The binding site on this DUF7716 domain-containing protein from Bordetella posed a problem of solvation. Its few nonpolar side chains lay among many aspartates, which are costly to take out of water.

Target sequence: MVQLEIGKFYPIEELISLVRAGADRDVVYSLYAHSGAESAYGGMLLFVGHTGDVEDDAEIPPEIVTRAGLAYFYNADQFQDVVDLAYNQKPDASTQEVINCLNHYAEKDDFLDLV

Starting 71-residue minibinder: SRRLFNLAANFMVYYFRRNGVEIDKETAERILREDPELYARIAEAIHERKITEKEFGEIFGEALEEVAAAQ

Modelled complex:
Amino acid sequence: MVQLEIGKFYPIEELISLVRAGADRDVVYSLYAHSGAESAYGGMLLFVGHTGDVEDDAEIPPEIVTRAGLAYFYNADQFQDVVDLAYNQKPDASTQEVINCLNHYAEKDDFLDLV
Amino acid sequence: SRRLFNLAANFMVYYFRRNGVEIDKETAERILREDPELYARIAEAIHERKITEKEFGEIFGEALEEVAAAQ
């Protein structure tokens, strides 16, 4: 099973698949998007980075995020739970339906019913 | 934390709604504040990513029946 890696960009579809498969368990991360992104969409690239912590290492995520023109987009815990709940509701949910759940939760602070 | 408490309340509203019992967010929050054991159980499930209908039934079932009977 391919594990989620800190410091990499993923298409949102791939992130949804990795989260569903549990490939992000035991990884502490946050999701960052291009500055100005207001919602998730198909094909969106998300950067998997450290949760605002400053490492002594030269690979400190906040500077990488700032220099790359990225902004905080989604908390990993909320992303994980929305994805998991979407597939618990509807095991054959499309990727677009899961994206709709993510946007609904971000806007409405509520879980979108898929069935 | 505030985020965890908010998630727990949202899961309660979600689960109750799927079982035909409408409660608002404030009511869910009150129930969780008044029942620390219930909150601890759902908080543990969230942390372990065990957020299924079966798990919700085990955690929220008594609260659901109690609210439904009062309506």

All structures and outcomes described here were computed, and none was measured. Mutations were made in the binder, and each trial was compared with the baseline, the best design up to that point.

## Trial 1: N6L+Y14Q+R18L

In helix 1, N6 hydrogen-bonded to target D109, Y14 lay against target L85, Q89 and F111, and R18 only grazed the site. The N6L+Y14Q+R18L variant was predicted to bind far less favorably than the baseline. It could not be placed reliably, and no single mutation could be blamed.

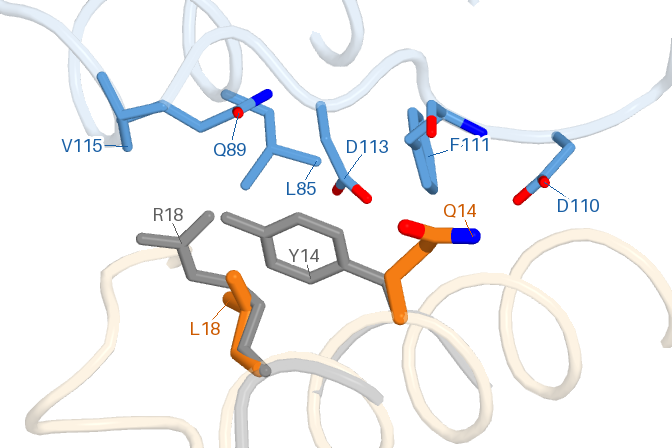
Y14Q and R18L overlaid on the earlier pose near target L85, F111 and D113, with old side chains gray, new ones orange and target residues blue. The close-ups each come from a single predicted structure, whose polar contacts are dashed; some don't hold up in repeat predictions, and the text doesn't count them.

## Trial 2: F11Y+Y14W+E48K

F11 in helix 1 rested on target D81, L85 and F111, sharing the last two with Y14, while E48 in helix 3 brushed target R25. The binder bearing F11Y+Y14W+E48K was predicted to stick better and became the baseline. Both new rings kept their packing and added hydrogen bonds, Y11 to target D81 and W14 to target D113, while K48 made no lasting contact. The added bonds plausibly helped, although no mutation was isolated.

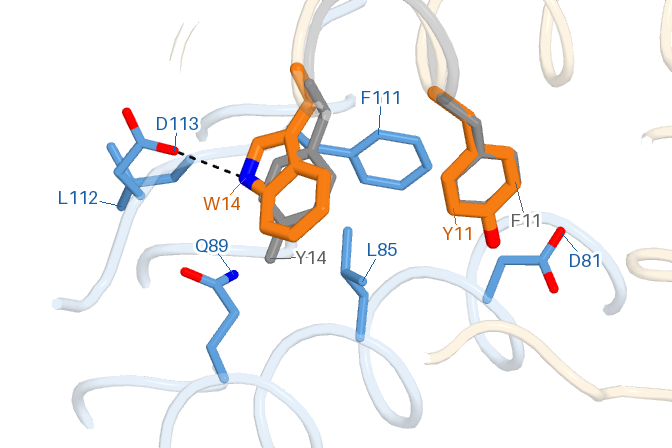
F11Y and Y14W beside target D81, L85, F111 and D113.

## Trial 3: V13K

V13 in helix 1 scarcely reached target D110. For the V13K variant, predicted binding strength grew, and the mutation was carried forward. K13 formed a salt bridge with that aspartate, probably outweighing a bridge lost between binder R18 and target D113.

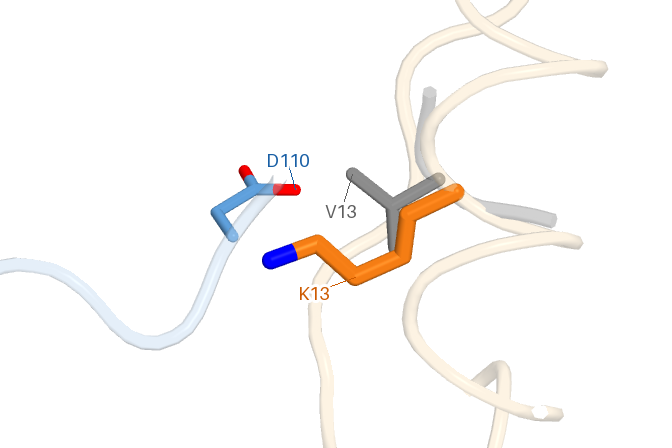
V13K beside target D110.

## Trial 4: Y11K

Y11 hydrogen-bonded to target D81 and covered target L85 and F111. With Y11K, the design ranked far below the baseline in predicted binding. K11 formed a salt bridge with the aspartate but no longer packed against it or the leucine, suggesting that charge could not replace the ring.

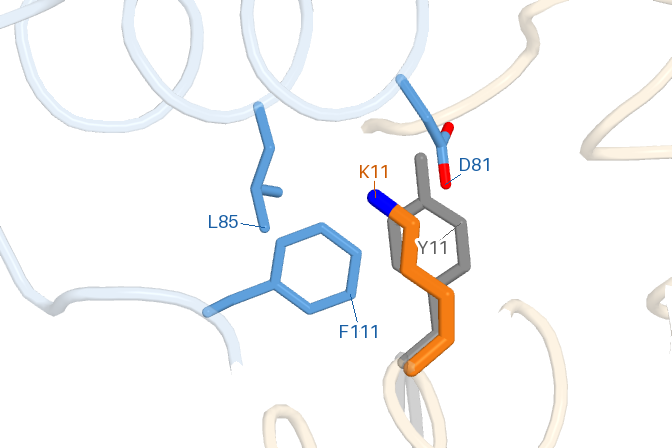
Y11K beside target D81, L85 and F111.

## Trial 5: N6T

N6T replaced the amide that hydrogen-bonded to target D109. The binder's modelled hold loosened sharply. T6 only skimmed target Y105 and D109, probably because its hydroxyl lacked the reach of asparagine.

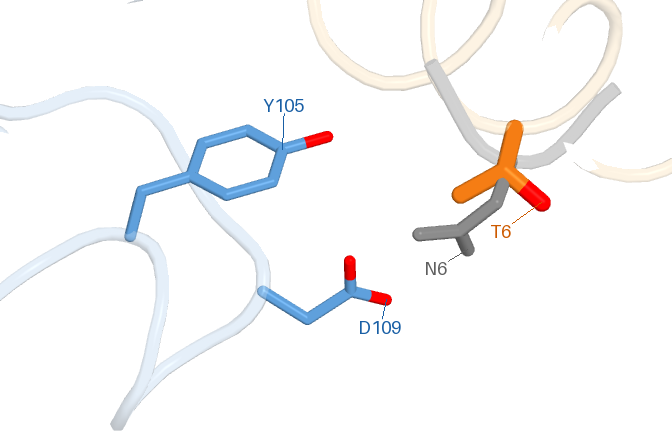
N6T near target Y105 and D109.

## Trial 6: I51E

The loop residue I51 lay against target D84 and L85, and its backbone hydrogen-bonded to target N88. In the model, I51E left the interface about as strong, and it was not kept. E51 retained the backbone bond and paired with target R25, a gain perhaps offset by repulsion from target D81 and D84.

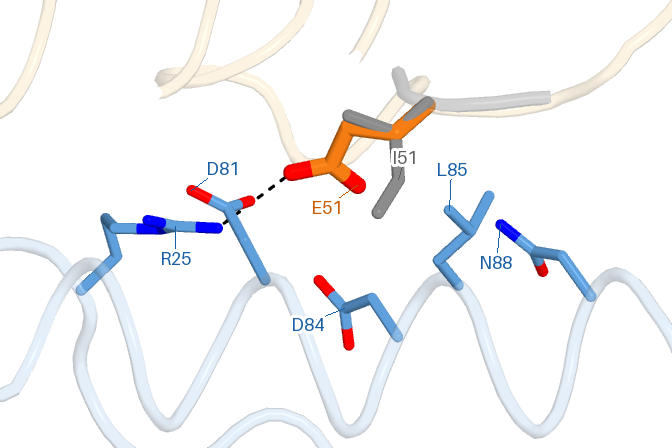
I51E among target R25, D81, D84 and N88.

## Trial 7: K13Q

K13 formed a salt bridge with target D110. In the computed complex, the K13Q variant bound far less favorably. Neutral Q13 found no stable partner, supporting the inference that lysine contributed through its charge.

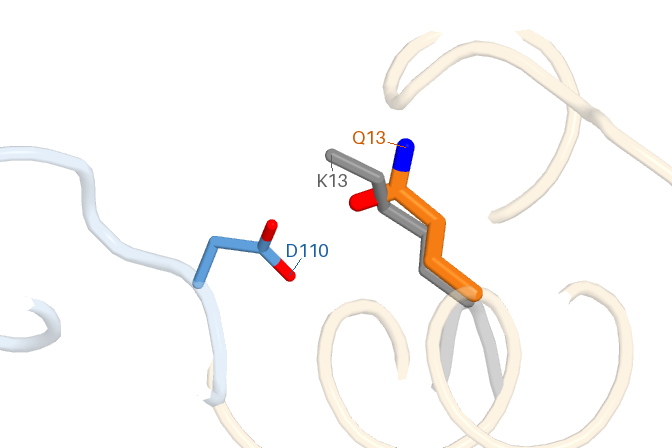
K13Q near target D110.

## Trial 8: I51V

I51V shortened the side chain that touched target D84 and L85. This binder was expected to stick about as well as the baseline, which remained unchanged. V51 lost the packing but kept its backbone bond to target N88, so that packing apparently contributed little.

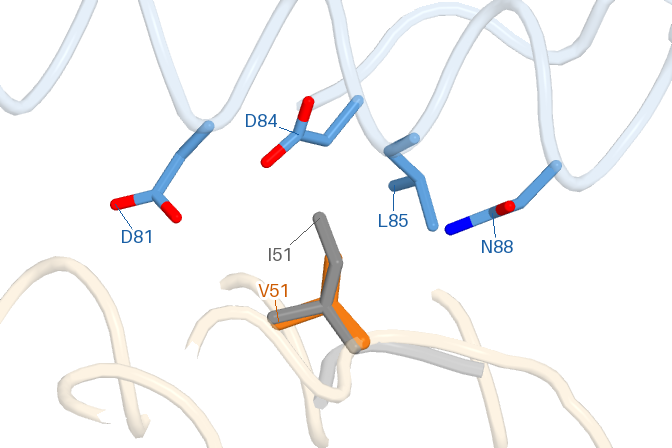
I51V near target D84, L85 and N88.

## Trial 9: W14S

W14 covered target L85, Q89 and F111 and hydrogen-bonded to target D113. For the W14S variant, computed binding strength shrank. S14 kept only the contacts with target F111 and D113, and binder I51 also lost its packing. Serine probably buried too little surface.

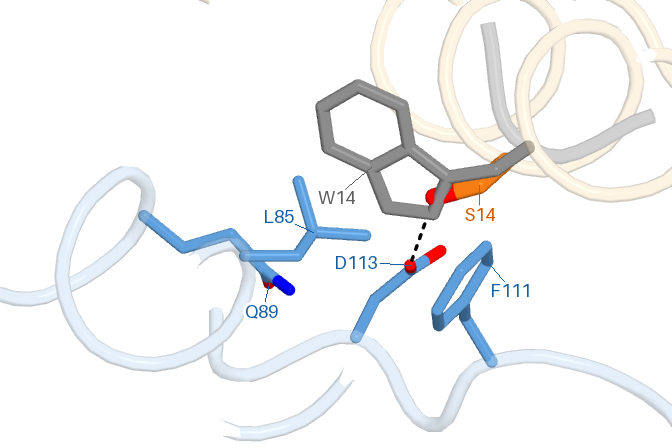
W14S beside target L85, Q89, F111 and D113.

## Trial 10: R17E

R17 in helix 1 formed salt bridges with target D110 and D113 and hydrogen-bonded to the backbone of target F111. With R17E, predicted binding ranked far below the baseline. No dependable arrangement of the complex emerged, plausibly because the aspartates repelled glutamate.

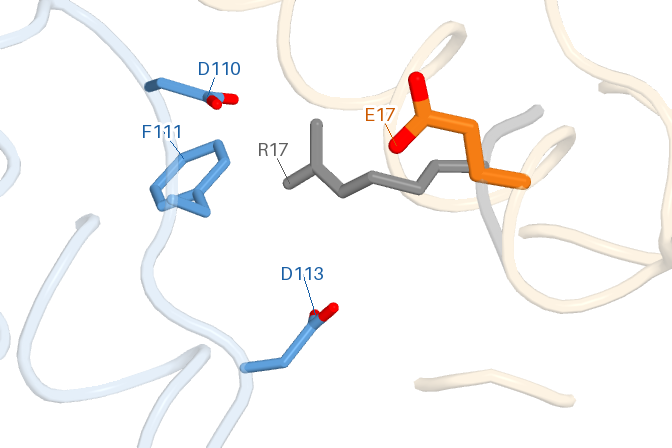
R17E with target D110, F111 and D113.

## Trial 11: L7Y+K25N+I51K

L7 in helix 1 touched target D81 and Y105, K25 in helix 2 paired with target D109, and I51 rested on target D84 and L85. With L7Y+K25N+I51K present, the predicted hold loosened greatly. The binder's placement was uncertain, so crowding by tyrosine or loss of the salt bridge remained possibilities that could not be separated.

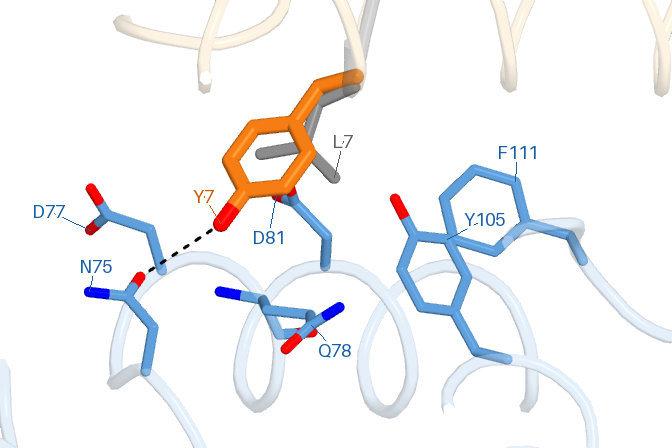
L7Y with target Q78, D81, Y105 and F111.

## Trial 12: N10S

N10 in helix 1 nestled against target Y105 and F111, hydrogen-bonding to the tyrosine and to both the side chain and backbone of target D109. The model indicated that N10S greatly weakened the interface. S10 kept all of these contacts except the bond to the aspartate side chain, which suggested that this bond mattered.

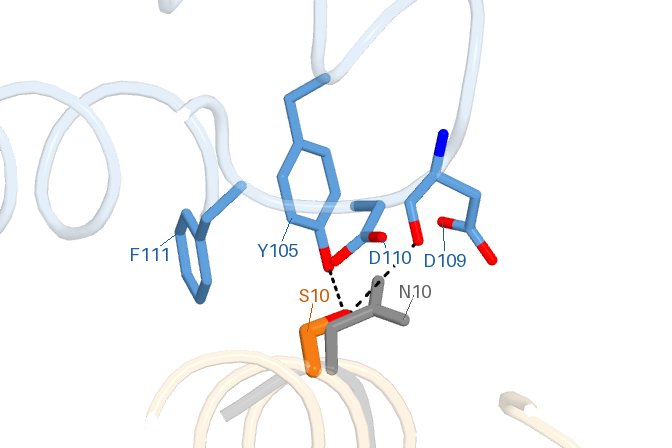
N10S beside target Y105, D109 and F111.

## Trial 13: R17M

R17M put a neutral side chain where arginine had engaged target D110, F111 and D113. The variant was computed to bind far less favorably and had no trustworthy placement. Together with R17E, this implied a need for arginine's charge and hydrogen bonds beyond simply avoiding repulsion.

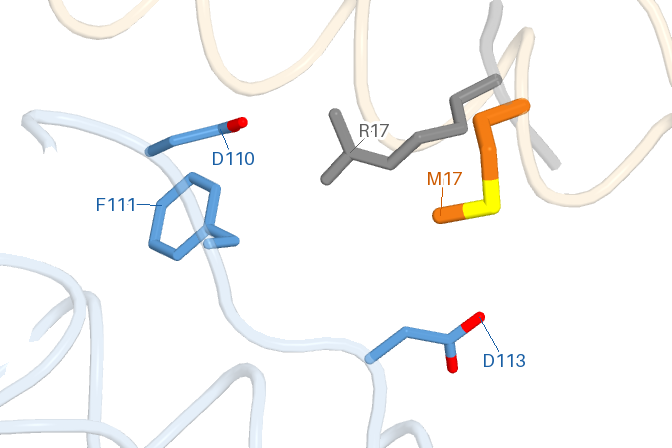
R17M with target D110, F111 and D113.

## Trial 14: L7F+N10P+Y11F

L7, N10 and Y11 together contacted target D81, L85, Y105, D109 and F111. The binder bearing L7F+N10P+Y11F was predicted to stick far worse. F7 made little contact, P10 and F11 packed without hydrogen bonds, and binder N6 and K13 lost their aspartate partners. Proline may also have distorted helix 1, but its effect was not isolated.

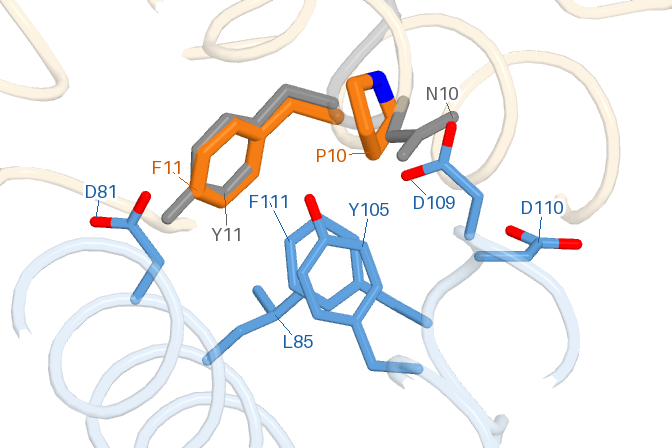
N10P and Y11F near target D81, Y105, D109 and F111.

## Trial 15: R18E

R18 in helix 1 hydrogen-bonded to the backbone of target V115. For the R18E variant, predicted binding strength fell steeply. E18 had no persistent contact, and the binder shifted, breaking the bonds from N6 to target D109 and from N10 to target Y105. Repulsion from the acidic surface was a possible cause.

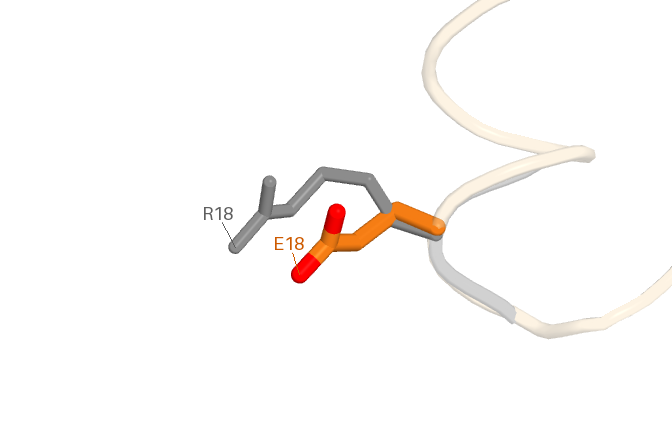
R18E, with the old binder overlaid on the new pose and no target residue close enough to draw.

## Trial 16: L7Q

L7 lay against target D81 and Y105. With L7Q, the design ranked above the baseline in predicted binding and replaced it. Q7 hydrogen-bonded to target D81, and an amide probably compensated for displacing water from that carboxylate better than leucine could.

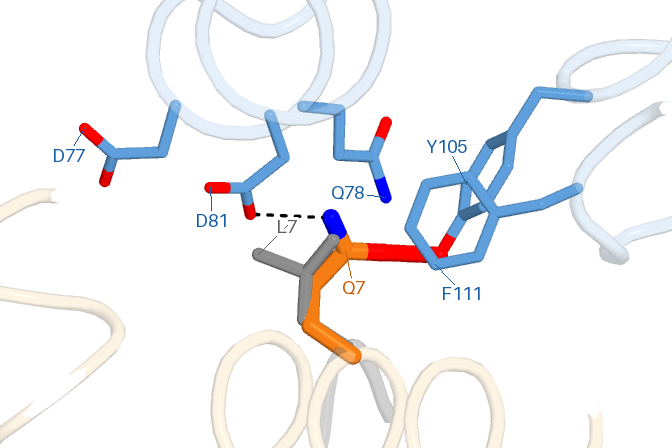
L7Q near target Q78, D81 and Y105.

## Trial 17: Y11W

Y11 packed against target D81, L85 and F111 and hydrogen-bonded to the aspartate. With Y11W present, the modelled hold loosened markedly. W11 made the same contacts, so these did not explain the result. Its bulk may have displaced binder W14 and I51, which lost packing against target Q89 and L85, respectively.

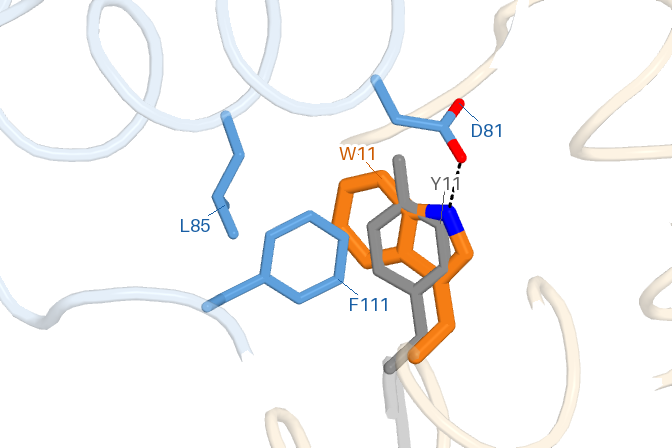
Y11W beside target D81, L85 and F111.

## Trial 18: T52V

The loop residue T52 lightly brushed target N88. According to the model, T52V left the interface about as strong, and it was not retained. V52 was equally peripheral, which probably explained the tolerance.

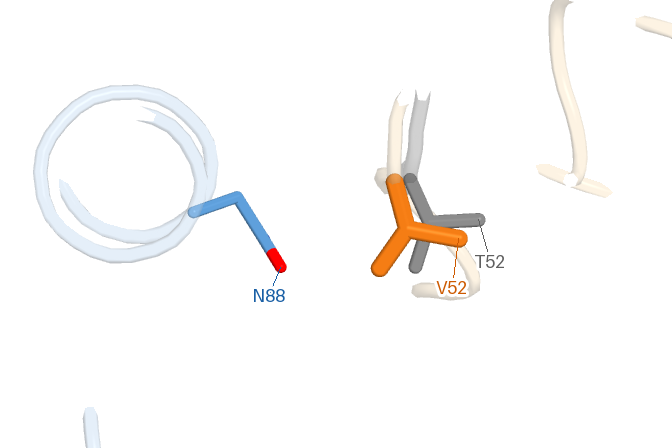
T52V near target N88.

## Final design and target preferences

The best design came from trial 16 and carried L7Q+F11Y+V13K+Y14W+E48K. It was predicted to bind far better than the starting design, with a confidently modelled interface.

Final sequence: SRRLFNQAANYMKWYFRRNGVEIDKETAERILREDPELYARIAEAIHKRKITEKEFGEIFGEALEEVAAAQ

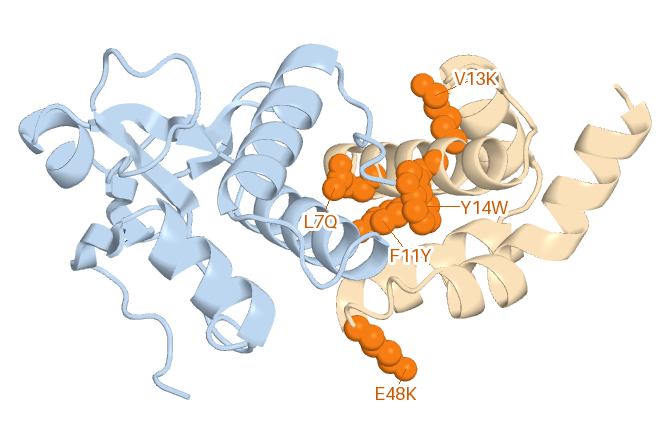
The final complex, with the target pale blue, the binder pale orange and side chains that differ from the start as orange spheres.

The predictions favored a first helix that covered target L85 and F111 with aromatic rings able to donate hydrogen bonds: tyrosine at binder position 11 and tryptophan at 14. They also favored amides, with Q7 bonding to target D81, and N6 and N10 to target D109. Positive side chains, K13 and R17, suited target D110, with R17 also reaching target D113. Binder R2, K25 and R49 formed further modelled salt bridges, but none was tested alone.

Binder positions 51 and 52 tolerated the single mutations tried, with 51 keeping its backbone bond to target N88. The predictions disfavored shortening N6 or N10, neutralizing K13 or R17, placing glutamate at 17 or 18, removing the ring at 11 or 14, and enlarging Y11 to tryptophan.